The target was an archaeal protein containing a 4Fe-4S dicluster domain. Its binding site combined helical surfaces, bearing both hydrophobic and charged side chains, with a cysteine-containing loop whose backbone was open to hydrogen bonding.

Target sequence: MAVIKMDVLEILRTESQKCIRCGFCVYVCPSWNAHGKLEYYSPRARVTLIRSMLEENFNINDAIDSLFTCNTCMRCLAECPTGINVADLIIYARHYSLQKINKE

The starting binder was a three-helix miniprotein of 93 residues: MSMKEMIKKVKEEIKELAEEMERKNRRYLRREFRRKGKRERRRKEEKQVKKNKQNYIETAEEIIERAEKKGEKMLERVKRILEFRKKILKYIN

The structures and effects on binding described here came from a prediction model and are presumably sensible estimates, but none was measured. Each variant was built on, and compared with, the best design up to that point, called the template.

The replacement I63L, in the binder's second helix, was predicted to strengthen binding greatly. Both isoleucine and leucine lay against Phe68 and Leu98 of the target, so the partners alone did not explain the gain. Leucine branches farther from the backbone and is better suited to a helix, which may have let it fit this hydrophobic patch more comfortably. The variant became the template.

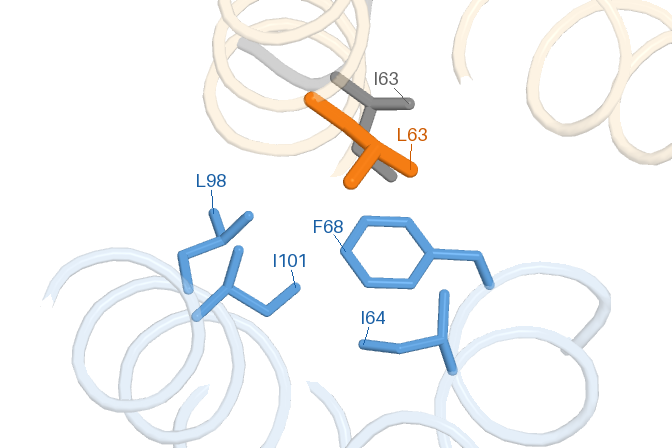
I63L beside target Ile64, Phe68, Leu98 and Ile101, with the old side chain gray, the new one orange and target residues blue. These views use one predicted model apiece and draw its polar contacts as dashes; the text follows the consensus of the predictions, so the two can differ.

In the third helix, R77L was predicted to weaken binding and was set aside. The arginine had formed a salt bridge with target Asp65, hydrogen-bonded to the side chain and backbone of Asn61, and rested on Ile64. Leucine preserved only the Ile64 contact, which apparently could not make up for the polar interactions.

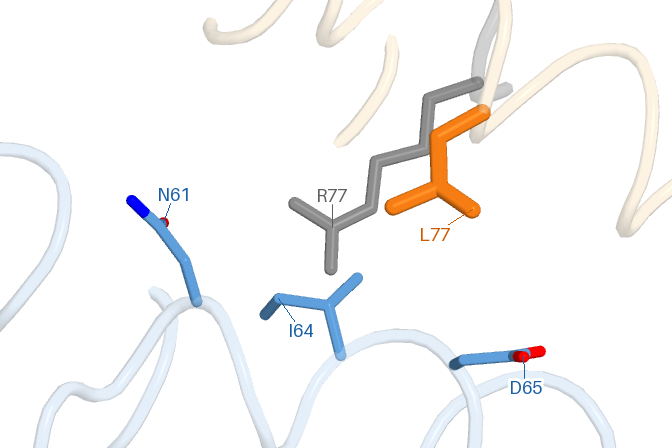
R77L with target Asn61, Ile64 and Asp65.

K87L, farther along the same helix, was predicted to be neutral. Lysine had only grazed target Ala34, whereas leucine settled against it. The neighboring binder residue Ile88, however, lost touch with target His35 and Asn71, perhaps cancelling any benefit. The template kept Lys87.

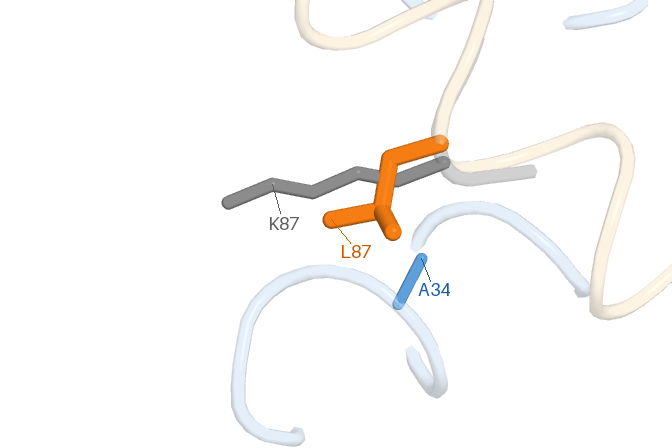
K87L next to target Ala34.

The variant carrying R66Y, late in the second helix, was predicted to bind far better. Arginine had touched and hydrogen-bonded to target Asn102; tyrosine lay against Ile101 instead, and binder Leu63 gained a contact with target Ile64. The aromatic ring probably extended the hydrophobic contact area around Leu63. Tyr66 was carried forward.

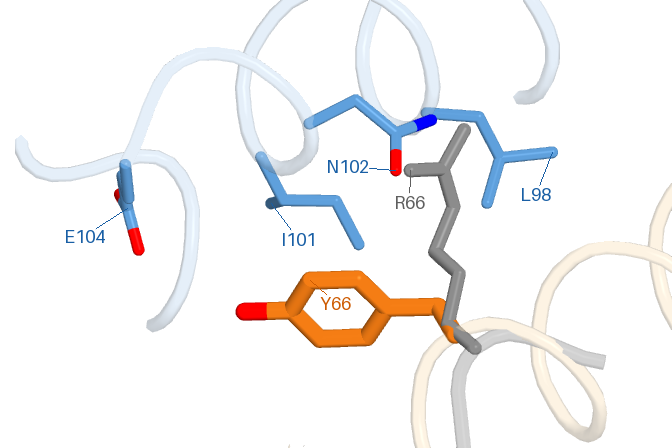
R66Y with target Leu98, Ile101, Asn102 and Glu104.

Together, E58K in the second helix and Y91A in the third were computed to be highly unfavorable, and neither was kept. Binder Glu58 had merely brushed target His95, while binder Tyr91 had covered target Asn33 and Ala34. Neither new residue made a lasting contact. Removal of the ring was the more visible loss, but its effect could not be separated from that of the charge reversal.

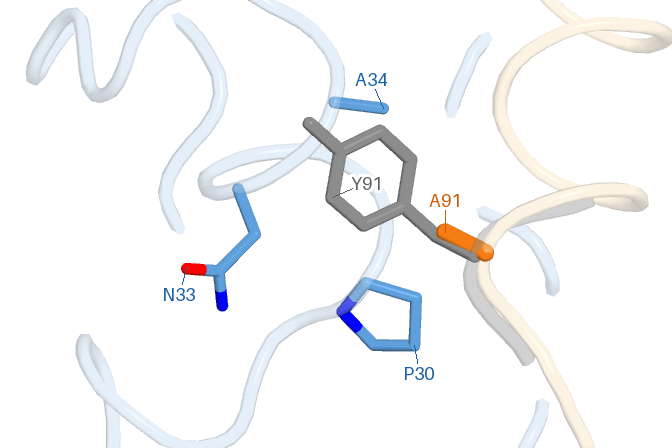
Y91A with target Pro30, Asn33 and Ala34.

R77K was predicted to impair binding severely. Although lysine retained the positive charge, it hardly reached target Asn61 and gave up both the Asp65 salt bridge and the Ile64 contact. Charge alone thus seemed insufficient. The site appeared to need arginine's reach and its flat guanidinium group, which can donate hydrogen bonds in several directions, and Arg77 stayed.

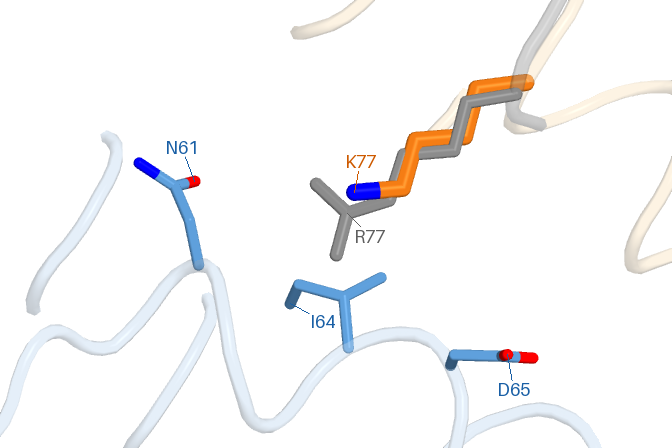
R77K with target Asn61, Ile64 and Asp65.

The replacement Y66H was predicted to be strongly deleterious, so tyrosine remained. Histidine still touched target Ile101 and even restored a hydrogen bond to Asn102, while binder Phe84 lost its contact with target Ala34. Since arginine and histidine both bonded to Asn102 and both fared much worse than tyrosine, a broad, less polar ring against Ile101 probably mattered more than that bond.

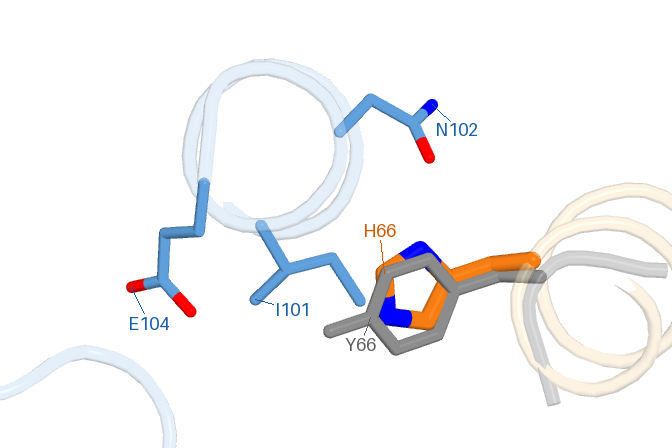
Y66H near target Ile101, Asn102 and Glu104.

A variant combining K70N in the second helix with F84I in the third was predicted to bind far worse and was dropped. Binder position 70 made no persistent contact with either side chain. Phenylalanine at 84 had spanned target Ala34, His35, Tyr41 and Thr69, of which isoleucine reached only His35 and Thr69. Altered packing or asparagine's low helix propensity could have been responsible; the pair left this unresolved.

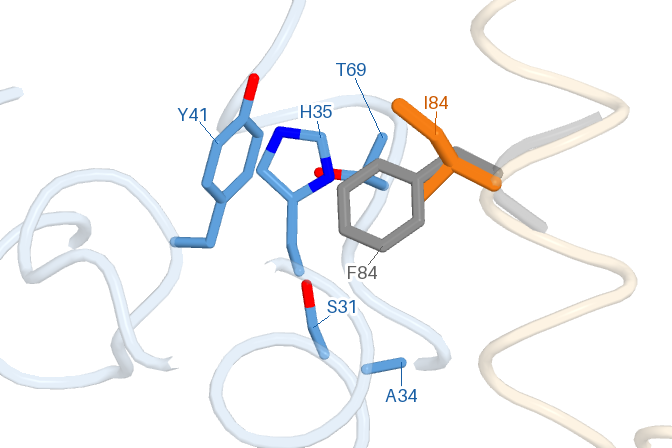
F84I among target Ser31, Ala34, His35, Tyr41 and Thr69.

E62V, in the second helix, was computed to be very unfavorable. Valine maintained the glutamate's contact with target Leu98 but could not form its hydrogen bond to Asn102. A short, beta-branched side chain may have both reached too little of the target and suited the helix poorly. The template was unchanged.

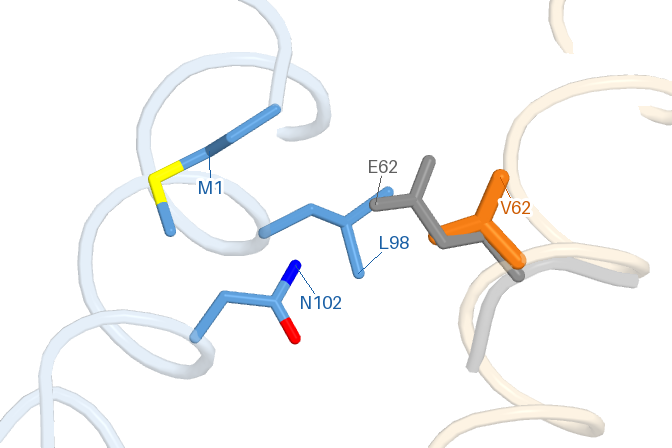
E62V with target Met1, Leu98 and Asn102.

Earlier in that helix, V49R was predicted to weaken binding sharply and was not retained. Valine and arginine alike only skimmed target Met74, so local contacts offered no explanation. The effect may have been indirect: binder Asn25 lost its hydrogen bonds to target Asn71, and binder Glu32 came close to the similarly charged target Glu79.

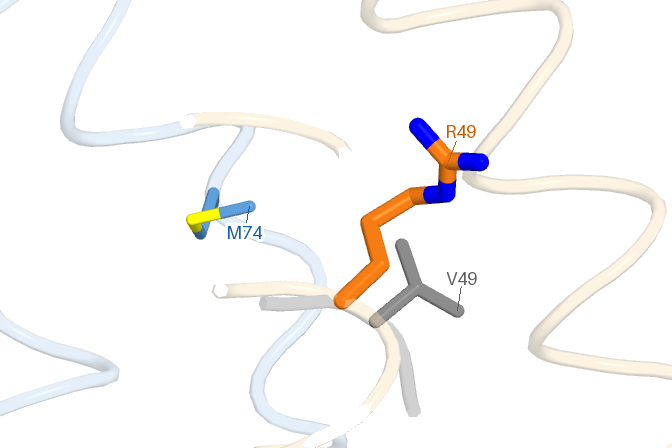
V49R beside target Met74.

N52L, also in the second helix, was predicted to be highly deleterious. Asparagine had hydrogen-bonded to the backbone of target Thr72. Leucine touched more of the target, meeting Thr72, Met74, Ala87 and Ile91, yet could not make that bond. A bulky nonpolar group probably sat poorly against the loop's polar backbone, despite the added contacts. Asn52 was retained.

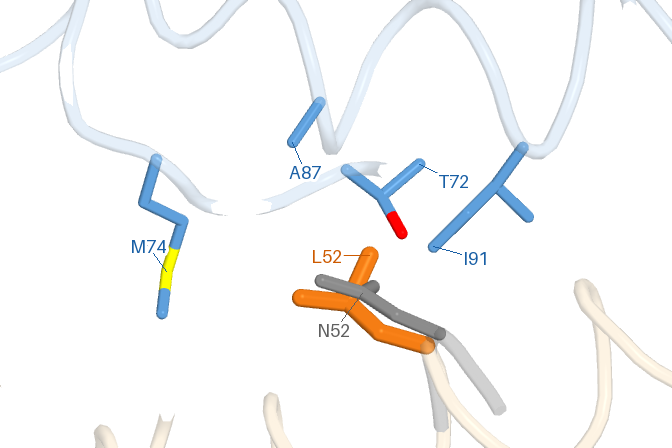
N52L among target Thr72, Met74, Ala87 and Ile91.

The pairing of T59R in the second helix with I88Q in the third was predicted to impair binding, and the template stood. Arginine kept threonine's target partners, Phe68, Arg94, His95 and Leu98. Glutamine stayed on target Pro30 and Ser31, exchanged Asn71 for Ala34, and hydrogen-bonded to the Thr69 backbone. Either a large cation near target Arg94 or lost hydrophobicity at binder position 88 might have carried the cost.

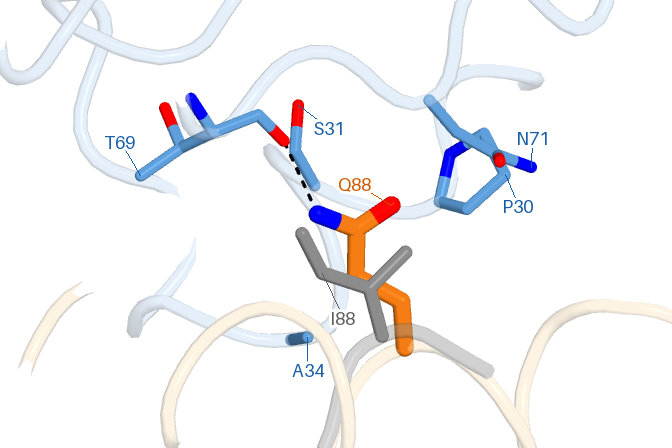
I88Q with target Pro30, Ser31, Ala34, Thr69 and Asn71.

A60M and E62R, made together in the second helix, were predicted to improve binding. Methionine lay against target Phe68, which alanine had scarcely reached. Arginine held on to target Leu98 and hydrogen-bonded to His95, where glutamate had bonded to Asn102. Fuller coverage of Phe68 and the new bond were both plausible contributors, though neither was tested alone. Both replacements entered the template.

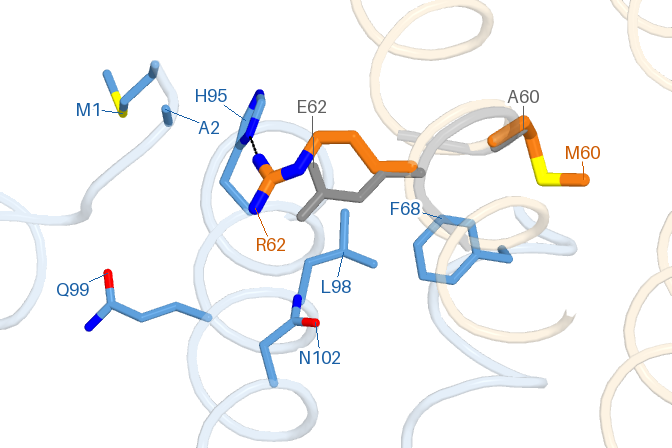
A60M and E62R with target residues including Phe68, His95, Leu98 and Asn102.

With N55I, in the middle of the second helix, the design was predicted to bind much worse. Asparagine had hydrogen-bonded to target Arg94, His95 and the backbone of Ile91. Isoleucine retained only nonpolar contact with Ile91, and binder Lys51 lost its salt bridge to target Asp88. The amide, able to both donate and accept hydrogen bonds, seemed to anchor this stretch, and it was kept.

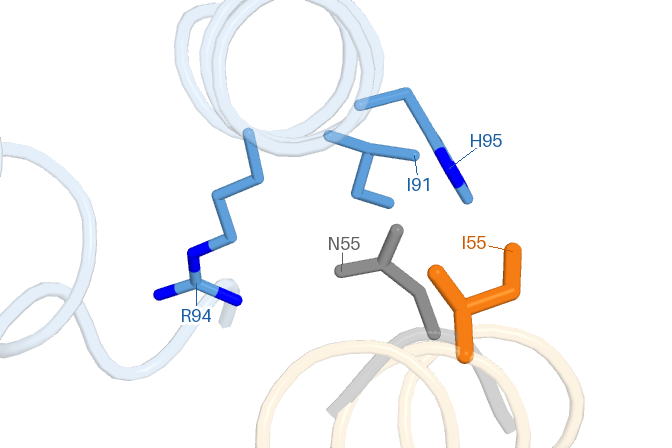
N55I facing target Ile91, Arg94 and His95.

R62F was predicted to leave binding essentially unchanged. Phenylalanine gave up the hydrogen bond to target His95 but lay against Met1, Leu98 and Asn102, so broader packing may have compensated. Taken with the valine result, this suggested that reach beyond Leu98 mattered more here than any particular charge. Arg62 stayed in the template.

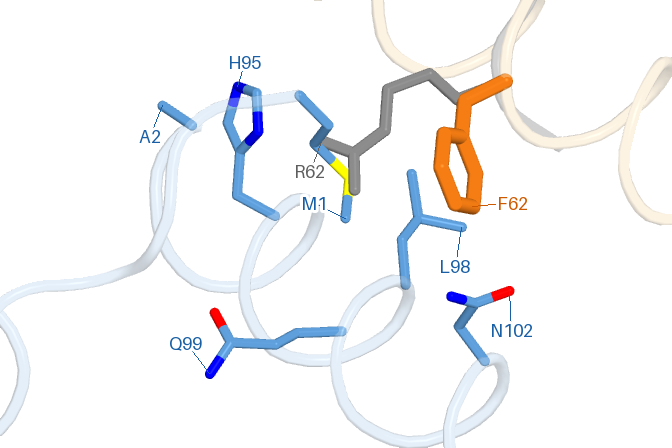
R62F with target residues including Met1, His95, Leu98 and Asn102.

The combination of Y28F in the first helix and R85M in the third was computed to be neutral and was not adopted. Either ring rested on target Arg75. Methionine touched target Thr69 and Asn71, abandoning arginine's hydrogen bonds to Asn71 and the backbone of Phe68 and Cys70. It also removed a positive charge from beside target Arg94, which may have offset the loss.

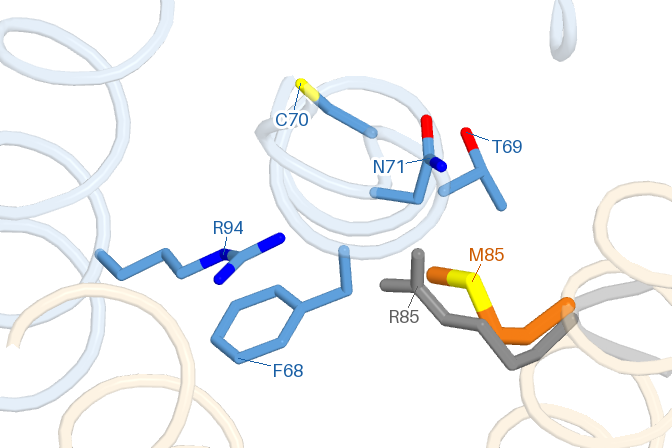
R85M with target Phe68, Thr69, Cys70, Asn71 and Arg94.

When Y28F was paired with N52T, the variant was predicted to bind about as well as the template, which was retained. Phenylalanine again met target Arg75. Threonine touched target Thr72 and Ile91 without the backbone hydrogen bond, but binder Asn25 now bonded to the Thr72 backbone. In this setting a small polar residue seemed acceptable where leucine had not been.

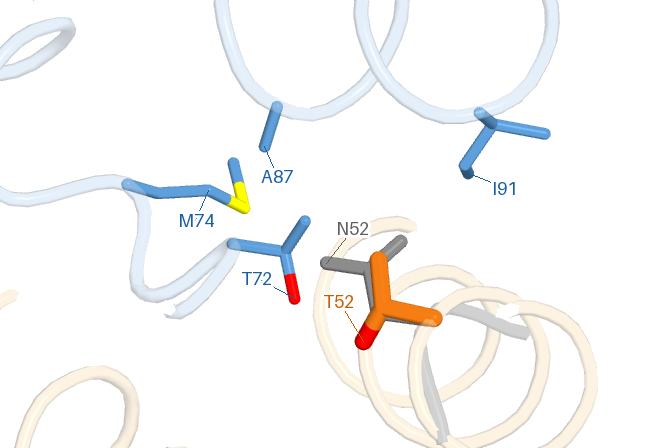
N52T among target Thr72, Met74, Ala87 and Ile91.

M21I in the first helix, together with R85Q, was predicted to be neutral, and neither was carried forward. Isoleucine took over methionine's contact with target Asn71. Of arginine's hydrogen bonds, glutamine kept only that to the target Phe68 backbone, but it brought no charge near Arg94. Lost bonds and relieved repulsion may again have balanced.

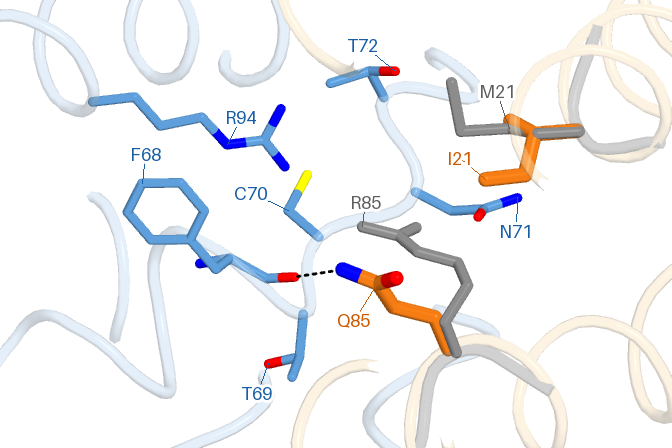
M21I and R85Q with target Phe68 through Thr72 and Arg94.

F84N was predicted to have no appreciable effect on binding, and the template kept phenylalanine. Asparagine stayed in contact with target His35 while releasing Tyr41 and Thr69. The ring therefore appeared dispensable in this template, which cautioned against blaming the earlier result for K70N with F84I simply on lost aromatic contacts.

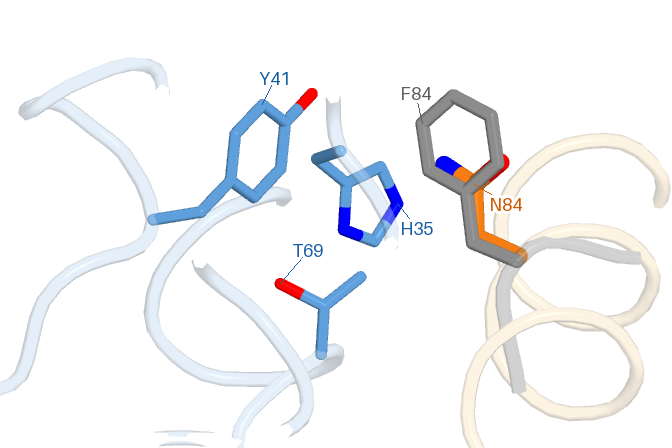
F84N beside target His35, Tyr41 and Thr69.

The best design overall carried A60M, E62R, I63L and R66Y. Its interface was modelled with confidence, and it was predicted to bind far better than the starting binder.

Its sequence was: MSMKEMIKKVKEEIKELAEEMERKNRRYLRREFRRKGKRERRRKEEKQVKKNKQNYIETMERLIEYAEKKGEKMLERVKRILEFRKKILKYIN

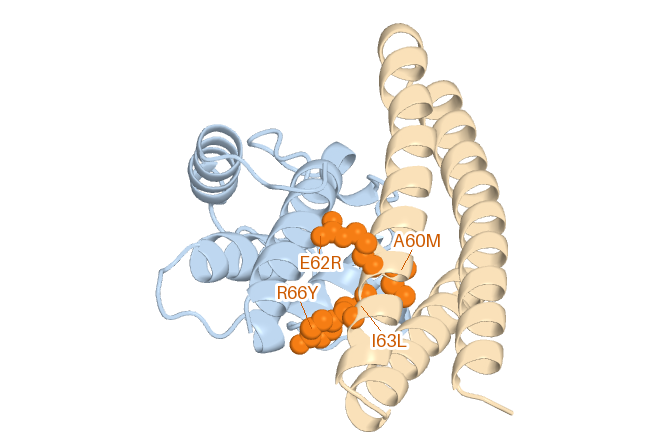
The whole final complex, with the target pale blue, the binder pale orange and side chains that differ from the start as orange spheres.

The predictions favored a binder whose second helix covered the target's hydrophobic surface at Ile64, Phe68, Leu98 and Ile101. Leucine at binder position 63 and tyrosine at 66 gave the largest computed gains, and methionine at 60 with arginine at 62 added to them as a pair. Around this surface, the predictions favored particular polar groups: binder Arg77 facing target Asn61 and Asp65, binder Asn55 facing target Ile91, Arg94 and His95, and a small polar residue at binder position 52 beside target Thr72. Keeping binder Thr59, Ile88 and Tyr91 also looked prudent, although that evidence came only from paired replacements.

Binder positions 21, 28, 84, 85 and 87 each tolerated at least one alternative, alone or in a pair. The choices to avoid, by these predictions, were bulky aliphatic residues at 52 and 55, lysine or leucine at 77, valine at 62, histidine or arginine at 66, and arginine at 49. Neither an added contact nor a conserved charge was enough to preserve predicted binding when the side chain's shape or polarity did not suit the site.